Tuning an antibody Fv against a bacterial NADH dehydrogenase assembly factor

The target was NADH dehydrogenase [ubiquinone] 1 alpha subcomplex assembly factor 3 from Betaproteobacteria, or possibly one domain of it: MKFHLIQSDNKNLITGYDLNWVEVNQTRHESSLIMTSDRLFPEWSVKTINDIKENSFEAIESLDIEIILLGTGNTQQHLEPRLLEYFSKKNIAIESMSNQSACRTYNILANEERKVLLALML

The starting antibody Fv was: VH: QVQLVQSGAEVKKPGASVKVSCKAFGYTSFIATIHWVRQAPGQGLEWVGWIILDDGDTNYAQKFQGRVTMTRDTSISTAYMELSRLRSDDTAVYYCARREFLKYYFSIWGQGTMVTVSS VL: DIQMTQSPSSVSASVGDRVTIACRASESIYFFLNWYQQRPGKAPQLLIYAADKLFSGVPSRFSGSGSGTDFTLTINSLQPEDFATYYCQQYAGSAMTFGGGTKLEIK

A model of the two together, with the target as the first chain:
């Protein structure tokens, strides 16, 4: 899927996606990644929901984030309750969904200037 | 403000199928999830499953695996639950409930659809 | 699936009374527990989410507490409209499950 975005003023936006890749500002990525509107962490070690460990979100702990969109691959995978509790205590909402839903939702929230983080498992 | 309106009551024979609709009115986010919950006469609430409206992904309670199918038509803001090979103990009121994005509760419920299975 | 056990199954009380209703999960659900009220012939309505957070528009006489496996709904100073059935519901597991319900009847 390719998006025709009408703006791109220094924001990281999803410009395309498929089963095995995501395109950030027209640059293709084939490995798991984390991104916000101004940061990109293109080699995230988590490939499936079972790979999530205590330090999987270490790189983003200093970022000002209110929402995490967790893309769990082709289908939604259930978010482990411990992870939901961890972020809830930090006043960070987290929602798991398919990668395609996460990509679409991210662009909407980023364009609304929400403090959103996208984490994709590729 | 979202309202959910369900299709009307159904009377079915054992072995038949029923398809219940749940139409949303008002502004809705495409990233919501519709849950189906049933209640047999005089009994408690029983979760049947959910469908994610954006991509149609589903999750069913194990009790209903193989007999339930949930679908949606986003062009008319409608979700469906179809239950096949009906038995008398499927007699219940079937509710749809909407879970909003980033919320972990059902704040919006349909009015319920009575499904009666009798010979 | 995570089993939710409510107690008591019914309780009789008078207007003005304080009532507590218990809900127990078969495994830890952290604070991911909701409480619903259902009046006869009506769909359930949300009262409490995340164990202790009052939903918008719900009277402050309702409160929730607990975490892990043991949870309580408390209704202070019962009003006539509070005579209904109450359900707990967990959101920790992949299957959402409800408690068996507690019917609150006027004495």

The site centred on target strand residues Ile67 and Ala93 to Glu95, which met CDR-H3. CDR-L1 lay against the target helix running from Pro81 to Ser88, and CDR-L3 reached target His78. CDR-H1 touched target Thr105 and Ile108, while CDR-H2 faced a polar target patch of Thr75, Gln76, Ser98, Ser101 and Arg104.

Numbering runs sequentially along each chain and follows no antibody scheme. All structures and outcomes came from computation, and none was measured in an experiment. Each mutant was compared with the parent, meaning the best design up to that point.

1. The first mutant combined light-chain F31K and S94Y. In the parent, the phenylalanine rested on target Glu85 and Ser88, and the serine on target His78. Predicted affinity decreased, so the parent was kept. The tyrosine still met His78, but the lysine found no stable partner, and light-chain Tyr30 traded target Pro81 and Arg82 for Lys89. A positive charge near a glutamate apparently could not replace the packing of a ring.

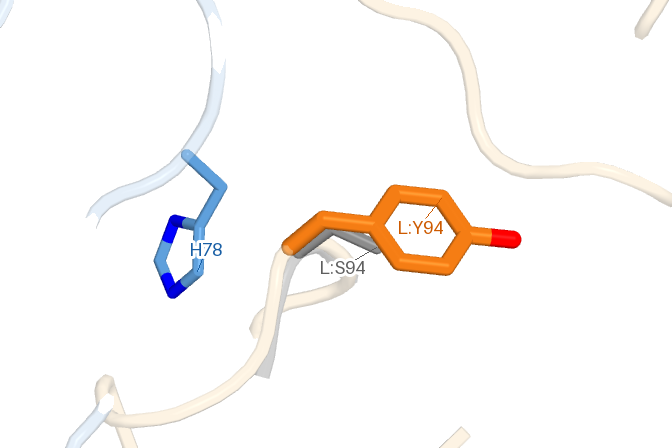
Light-chain S94Y is shown beside target His78, with the old side chain gray, the new one orange and the target blue. These views use one predicted model apiece and draw its polar contacts as dashes; the text counts only contacts that most of the models share.

2. Light-chain Y30G and G93P replaced a tyrosine spanning target Pro81, Arg82 and Glu85 and a glycine that grazed target His78. The mutant was predicted to bind much more weakly. Proline settled against His78, but the new glycine only brushed Glu85. Contacts also disappeared elsewhere, including the hydrogen bond from heavy-chain Asp54 to target Ser101. Uncovering the helix was a likely cause, though proline may also have strained its loop.

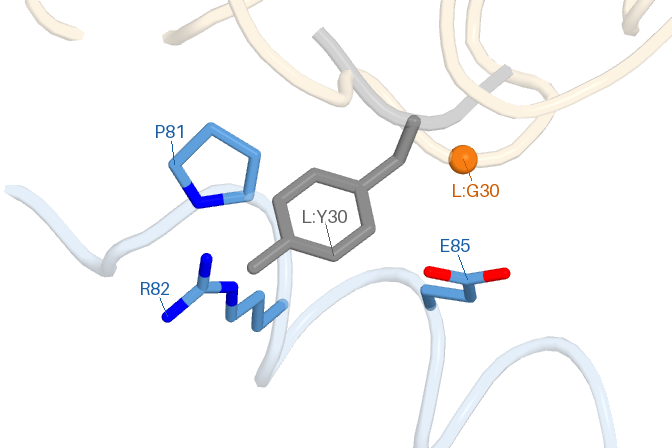
Light-chain Y30G is shown with target Pro81, Arg82 and Glu85.

3. Heavy-chain F101Y was paired with light-chain F31T. The heavy-chain ring sat among target Leu69, Glu95, Thr105 and Leu109, and the light-chain ring on target Glu85 and Ser88. Predicted affinity decreased. The tyrosine made only glancing contact with Glu95 and Leu109, and the threonine made none that persisted. The added hydroxyl may have suited the largely nonpolar pocket poorly, but either substitution could have been responsible.

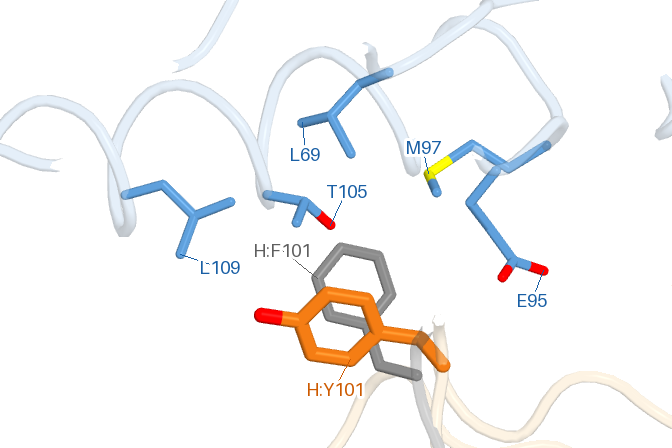
Heavy-chain F101Y is shown with target Leu69, Glu95, Met97, Thr105 and Leu109.

4. Heavy-chain D57H came with light-chain S94T. The aspartate touched target Thr75 and hydrogen-bonded to the backbone of target Gln76, while the serine lay against target His78. This mutant was predicted to bind more weakly. Both new residues kept the packing, but histidine did not form the hydrogen bond, which plausibly accounted for the loss.

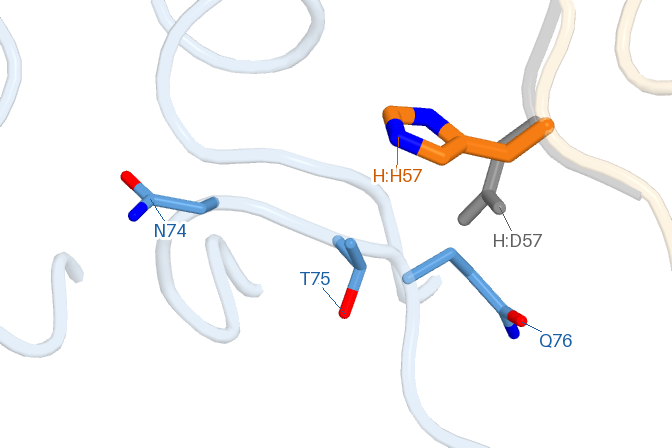
Heavy-chain D57H is shown with target Asn74, Thr75 and Gln76.

5. Light-chain Y30Q and F31S put polar side chains in place of two rings that together covered target Pro81, Arg82, Glu85 and Ser88. Predicted affinity decreased. Glutamine retained only Pro81, and serine scarcely reached Glu85. Although this helix carried charges, it seemed to favor broad aromatic faces, which can lie against proline and the carbon stems of charged residues.

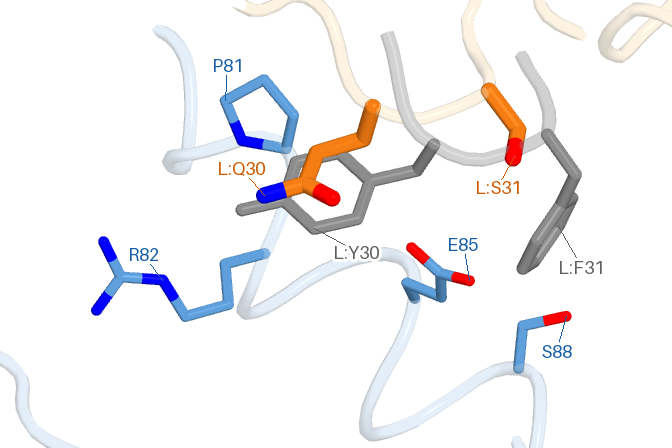
Light-chain Y30Q and F31S are shown with target Pro81, Arg82, Glu85 and Ser88.

6. Heavy-chain L102A and light-chain A92G each trimmed a side chain. The leucine contacted target Ile67 and Ala93 and made a backbone hydrogen bond to target Glu95. The original alanine touched target Pro81 and bonded through its backbone to target His78. Predicted affinity decreased sharply. The complex could not be modelled reliably, so the new contacts were unknown. Lost hydrophobic bulk and a more flexible CDR-L3 were both possible causes.

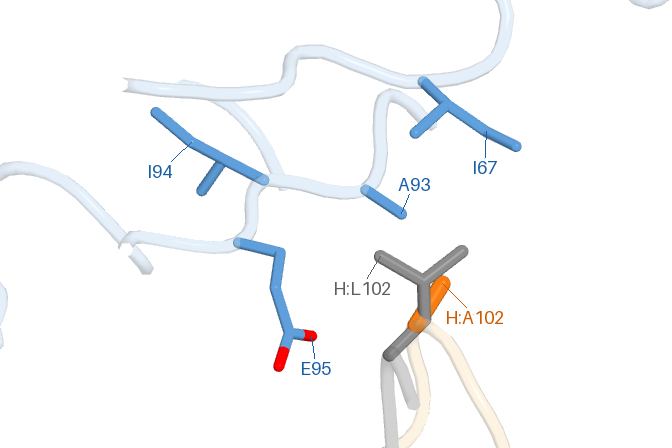
Heavy-chain L102A is shown with target Ile67, Ala93, Ile94 and Glu95.

7. Light-chain Y30G was next combined with S94N in the same chain. The tyrosine had covered target Pro81, Arg82 and Glu85, and the serine had met target His78. The mutant was predicted to bind far more weakly. Asparagine preserved the His78 contact, whereas glycine merely skimmed Pro81 and Glu85. Two large losses with different partners pointed to Y30G as the probable common cause.

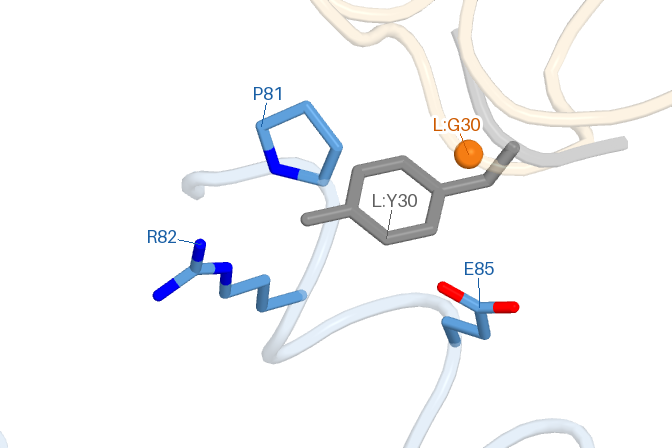
Light-chain Y30G is shown against target Pro81, Arg82 and Glu85.

8. Heavy-chain D57V and F101H altered the aspartate at target Thr75 and Gln76 and the ring among target Leu69, Glu95, Thr105 and Leu109. Predicted affinity decreased greatly, and no trustworthy binding arrangement emerged. A valine side chain cannot hydrogen-bond, and histidine is more polar than phenylalanine, so both patches may have suffered at once.

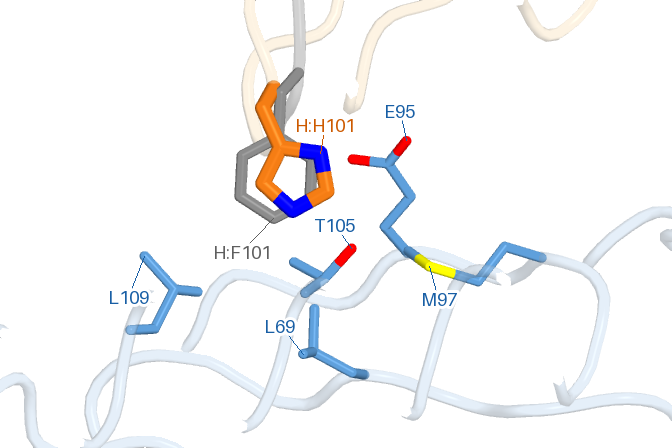
Heavy-chain F101H is shown with target Leu69, Glu95, Met97, Thr105 and Leu109.

9. Heavy-chain D57K reversed the charge beside target Thr75 and Gln76, while heavy-chain L102F enlarged the residue on target Ile67 and Ala93. This mutant was predicted to bind much more weakly, and the starting design remained the parent. The mutant's placement was too uncertain to assign contacts. Lysine could not have accepted a hydrogen bond as aspartate can, and phenylalanine may have crowded the strands.

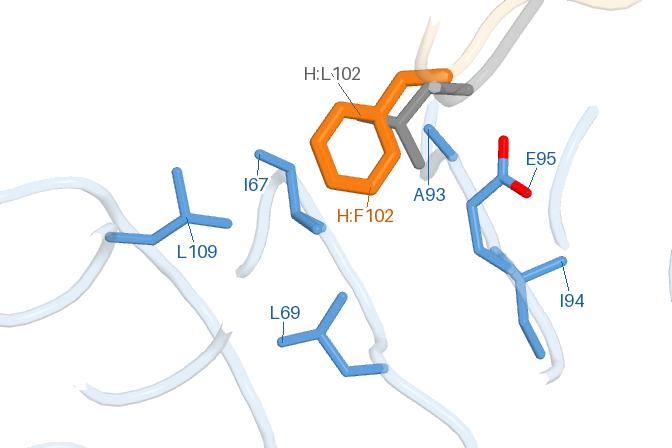
Heavy-chain L102F is shown with target Ile67, Leu69, Ala93, Ile94, Glu95 and Leu109.

10. Heavy-chain F101L and Y104W both lay in CDR-H3. The phenylalanine contacted target Leu69, Glu95, Thr105 and Leu109, and the tyrosine touched target Leu84 and hydrogen-bonded to the backbone of target Ile94. Predicted affinity increased, and this mutant became the parent. Both new side chains rested on Glu95 alone. The contacts, being sparser than before, did not explain the gain.

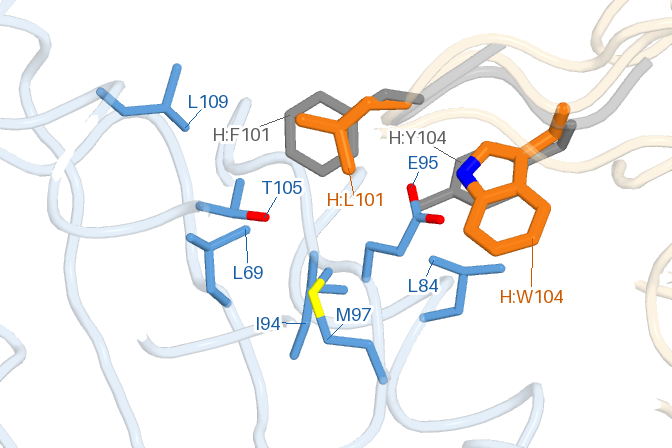
Heavy-chain F101L and Y104W are shown with target Leu69, Leu84, Ile94, Glu95, Met97, Thr105 and Leu109.

11. Heavy-chain I31L was paired with light-chain M96L. The isoleucine touched target Thr105, and the methionine had no lasting contact with the target. The mutant was predicted to bind more tightly, and both substitutions were carried forward. Heavy-chain Leu31 reached target Ile108 as well as Thr105, perhaps because leucine branches farther from the backbone. Light-chain Leu96 still had no stable target partner, although an indirect contribution remained possible.

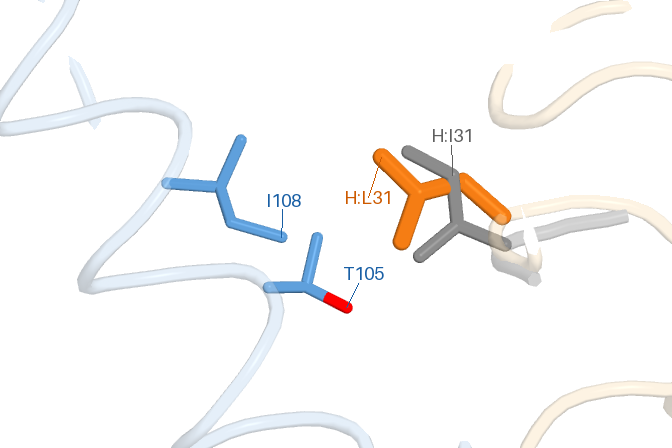
Heavy-chain I31L is shown with target Thr105 and Ile108.

12. Heavy-chain D57Y and L102I replaced the aspartate at target Thr75 and Gln76 and the leucine at target Ile67, Ala93 and Glu95. Predicted affinity decreased steeply, so the parent stood. No dependable model of the complex was obtained. Isoleucine branches next to the backbone and might have disturbed the fit against the target strand, but this pair alone could not assign the cause.

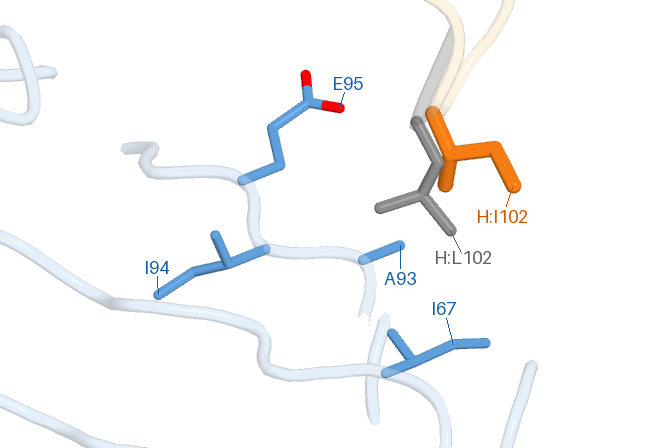
Heavy-chain L102I, laid onto the parent's pose, is shown with target Ile67, Ala93, Ile94 and Glu95.

13. Heavy-chain I52S shortened a residue touching target Gln76, and heavy-chain W104Y restored tyrosine where tryptophan had leaned on target Glu95. Predicted affinity increased, making this mutant the parent. The serine only grazed target Ser101, while the tyrosine regained target Leu84 and its hydrogen bond to the target Ile94 backbone. Heavy-chain Leu102 now also met Ile94, and light-chain Tyr91 met Leu84. A closer central fit may have explained the gain, though the serine's share was unknown.

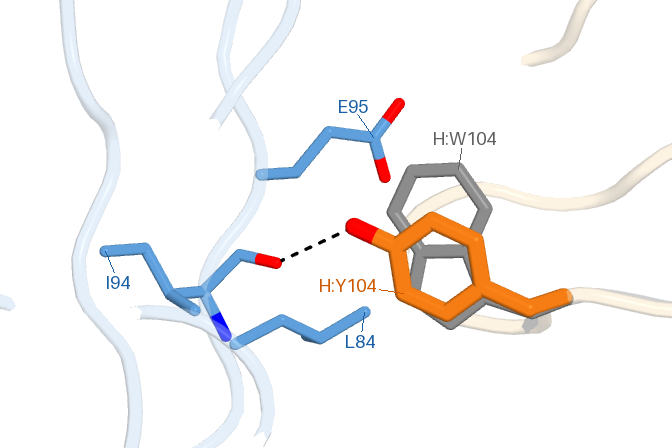
Heavy-chain W104Y is shown with target Leu84, Ile94 and Glu95.

14. Heavy-chain D57Y was combined with light-chain Y91R. The aspartate engaged target Thr75 and Gln76, and the light-chain tyrosine lay on target Leu84. The mutant was predicted to bind more weakly and was set aside. Heavy-chain Tyr57 contacted Thr75 and Gln76 and kept the bond to the Gln76 backbone. The arginine, however, found no stable partner, and light-chain Ser94 lost a backbone hydrogen bond to target His78. Y91R thus seemed the likelier cause, which also cast suspicion on heavy-chain L102I for the larger loss in mutant 12.

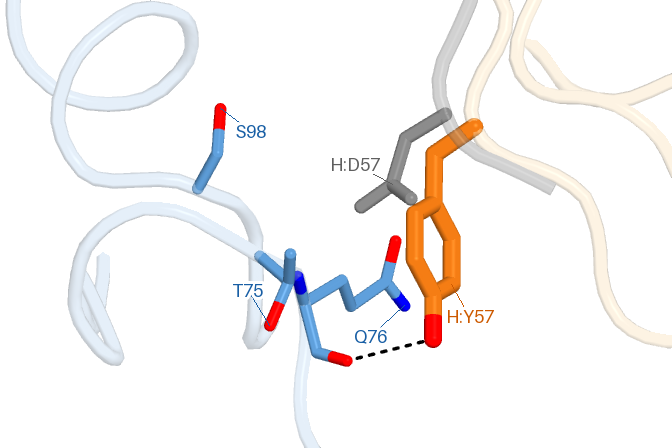
Heavy-chain D57Y is shown with target Thr75, Gln76 and Ser98.

The best design was mutant 13, which was predicted to bind far more tightly than the start. It carried heavy-chain I31L, I52S and F101L and light-chain M96L: VH: QVQLVQSGAEVKKPGASVKVSCKAFGYTSFLATIHWVRQAPGQGLEWVGWISLDDGDTNYAQKFQGRVTMTRDTSISTAYMELSRLRSDDTAVYYCARRELLKYYFSIWGQGTMVTVSS VL: DIQMTQSPSSVSASVGDRVTIACRASESIYFFLNWYQQRPGKAPQLLIYAADKLFSGVPSRFSGSGSGTDFTLTINSLQPEDFATYYCQQYAGSALTFGGGTKLEIK

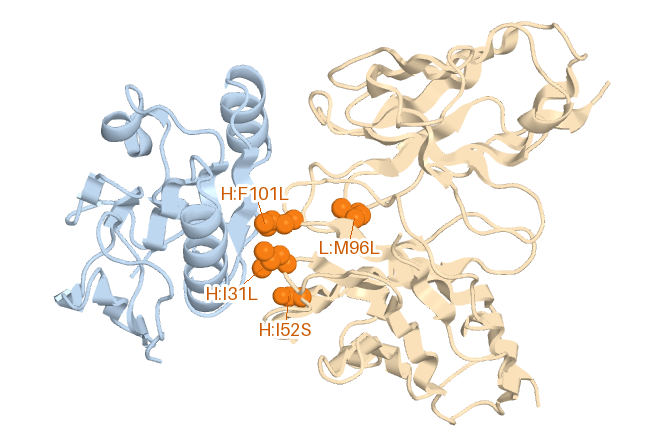
The whole final complex is shown with the target pale blue, the binder pale orange and the side chains that differ from the start as orange spheres.

Because substitutions always came in pairs, the preferences at single positions remained inferences. At the centre, the predictions favored heavy-chain Leu101 on target Glu95 and Thr105, heavy-chain Leu102 on target Ile67, Ala93 and Ile94, and heavy-chain Tyr104 joining target Leu84 to the Ile94 backbone. Around this core they favored aromatic rings at light-chain 30, 31 and 91 over the target's Pro81 to Ser88 helix, leucine at heavy-chain 31 toward target Ile108, and a hydrogen-bonding aspartate at heavy-chain 57. A small serine was accommodated at heavy-chain 52.

Several contacts in the final model were never varied: the salt bridges from heavy-chain Arg99 to target Glu95 and from heavy-chain Asp54 to target Arg104, the hydrogen bonds of heavy-chain Asp55, and the packing of heavy-chain Trp50 and light-chain Phe32. The predictions disfavored mutants that swapped the light-chain rings for small, polar or charged residues, placed a polar ring at heavy-chain 101, or replaced heavy-chain Asp57. Every mutant that changed the size or branching of heavy-chain Leu102 showed a large decrease in predicted affinity.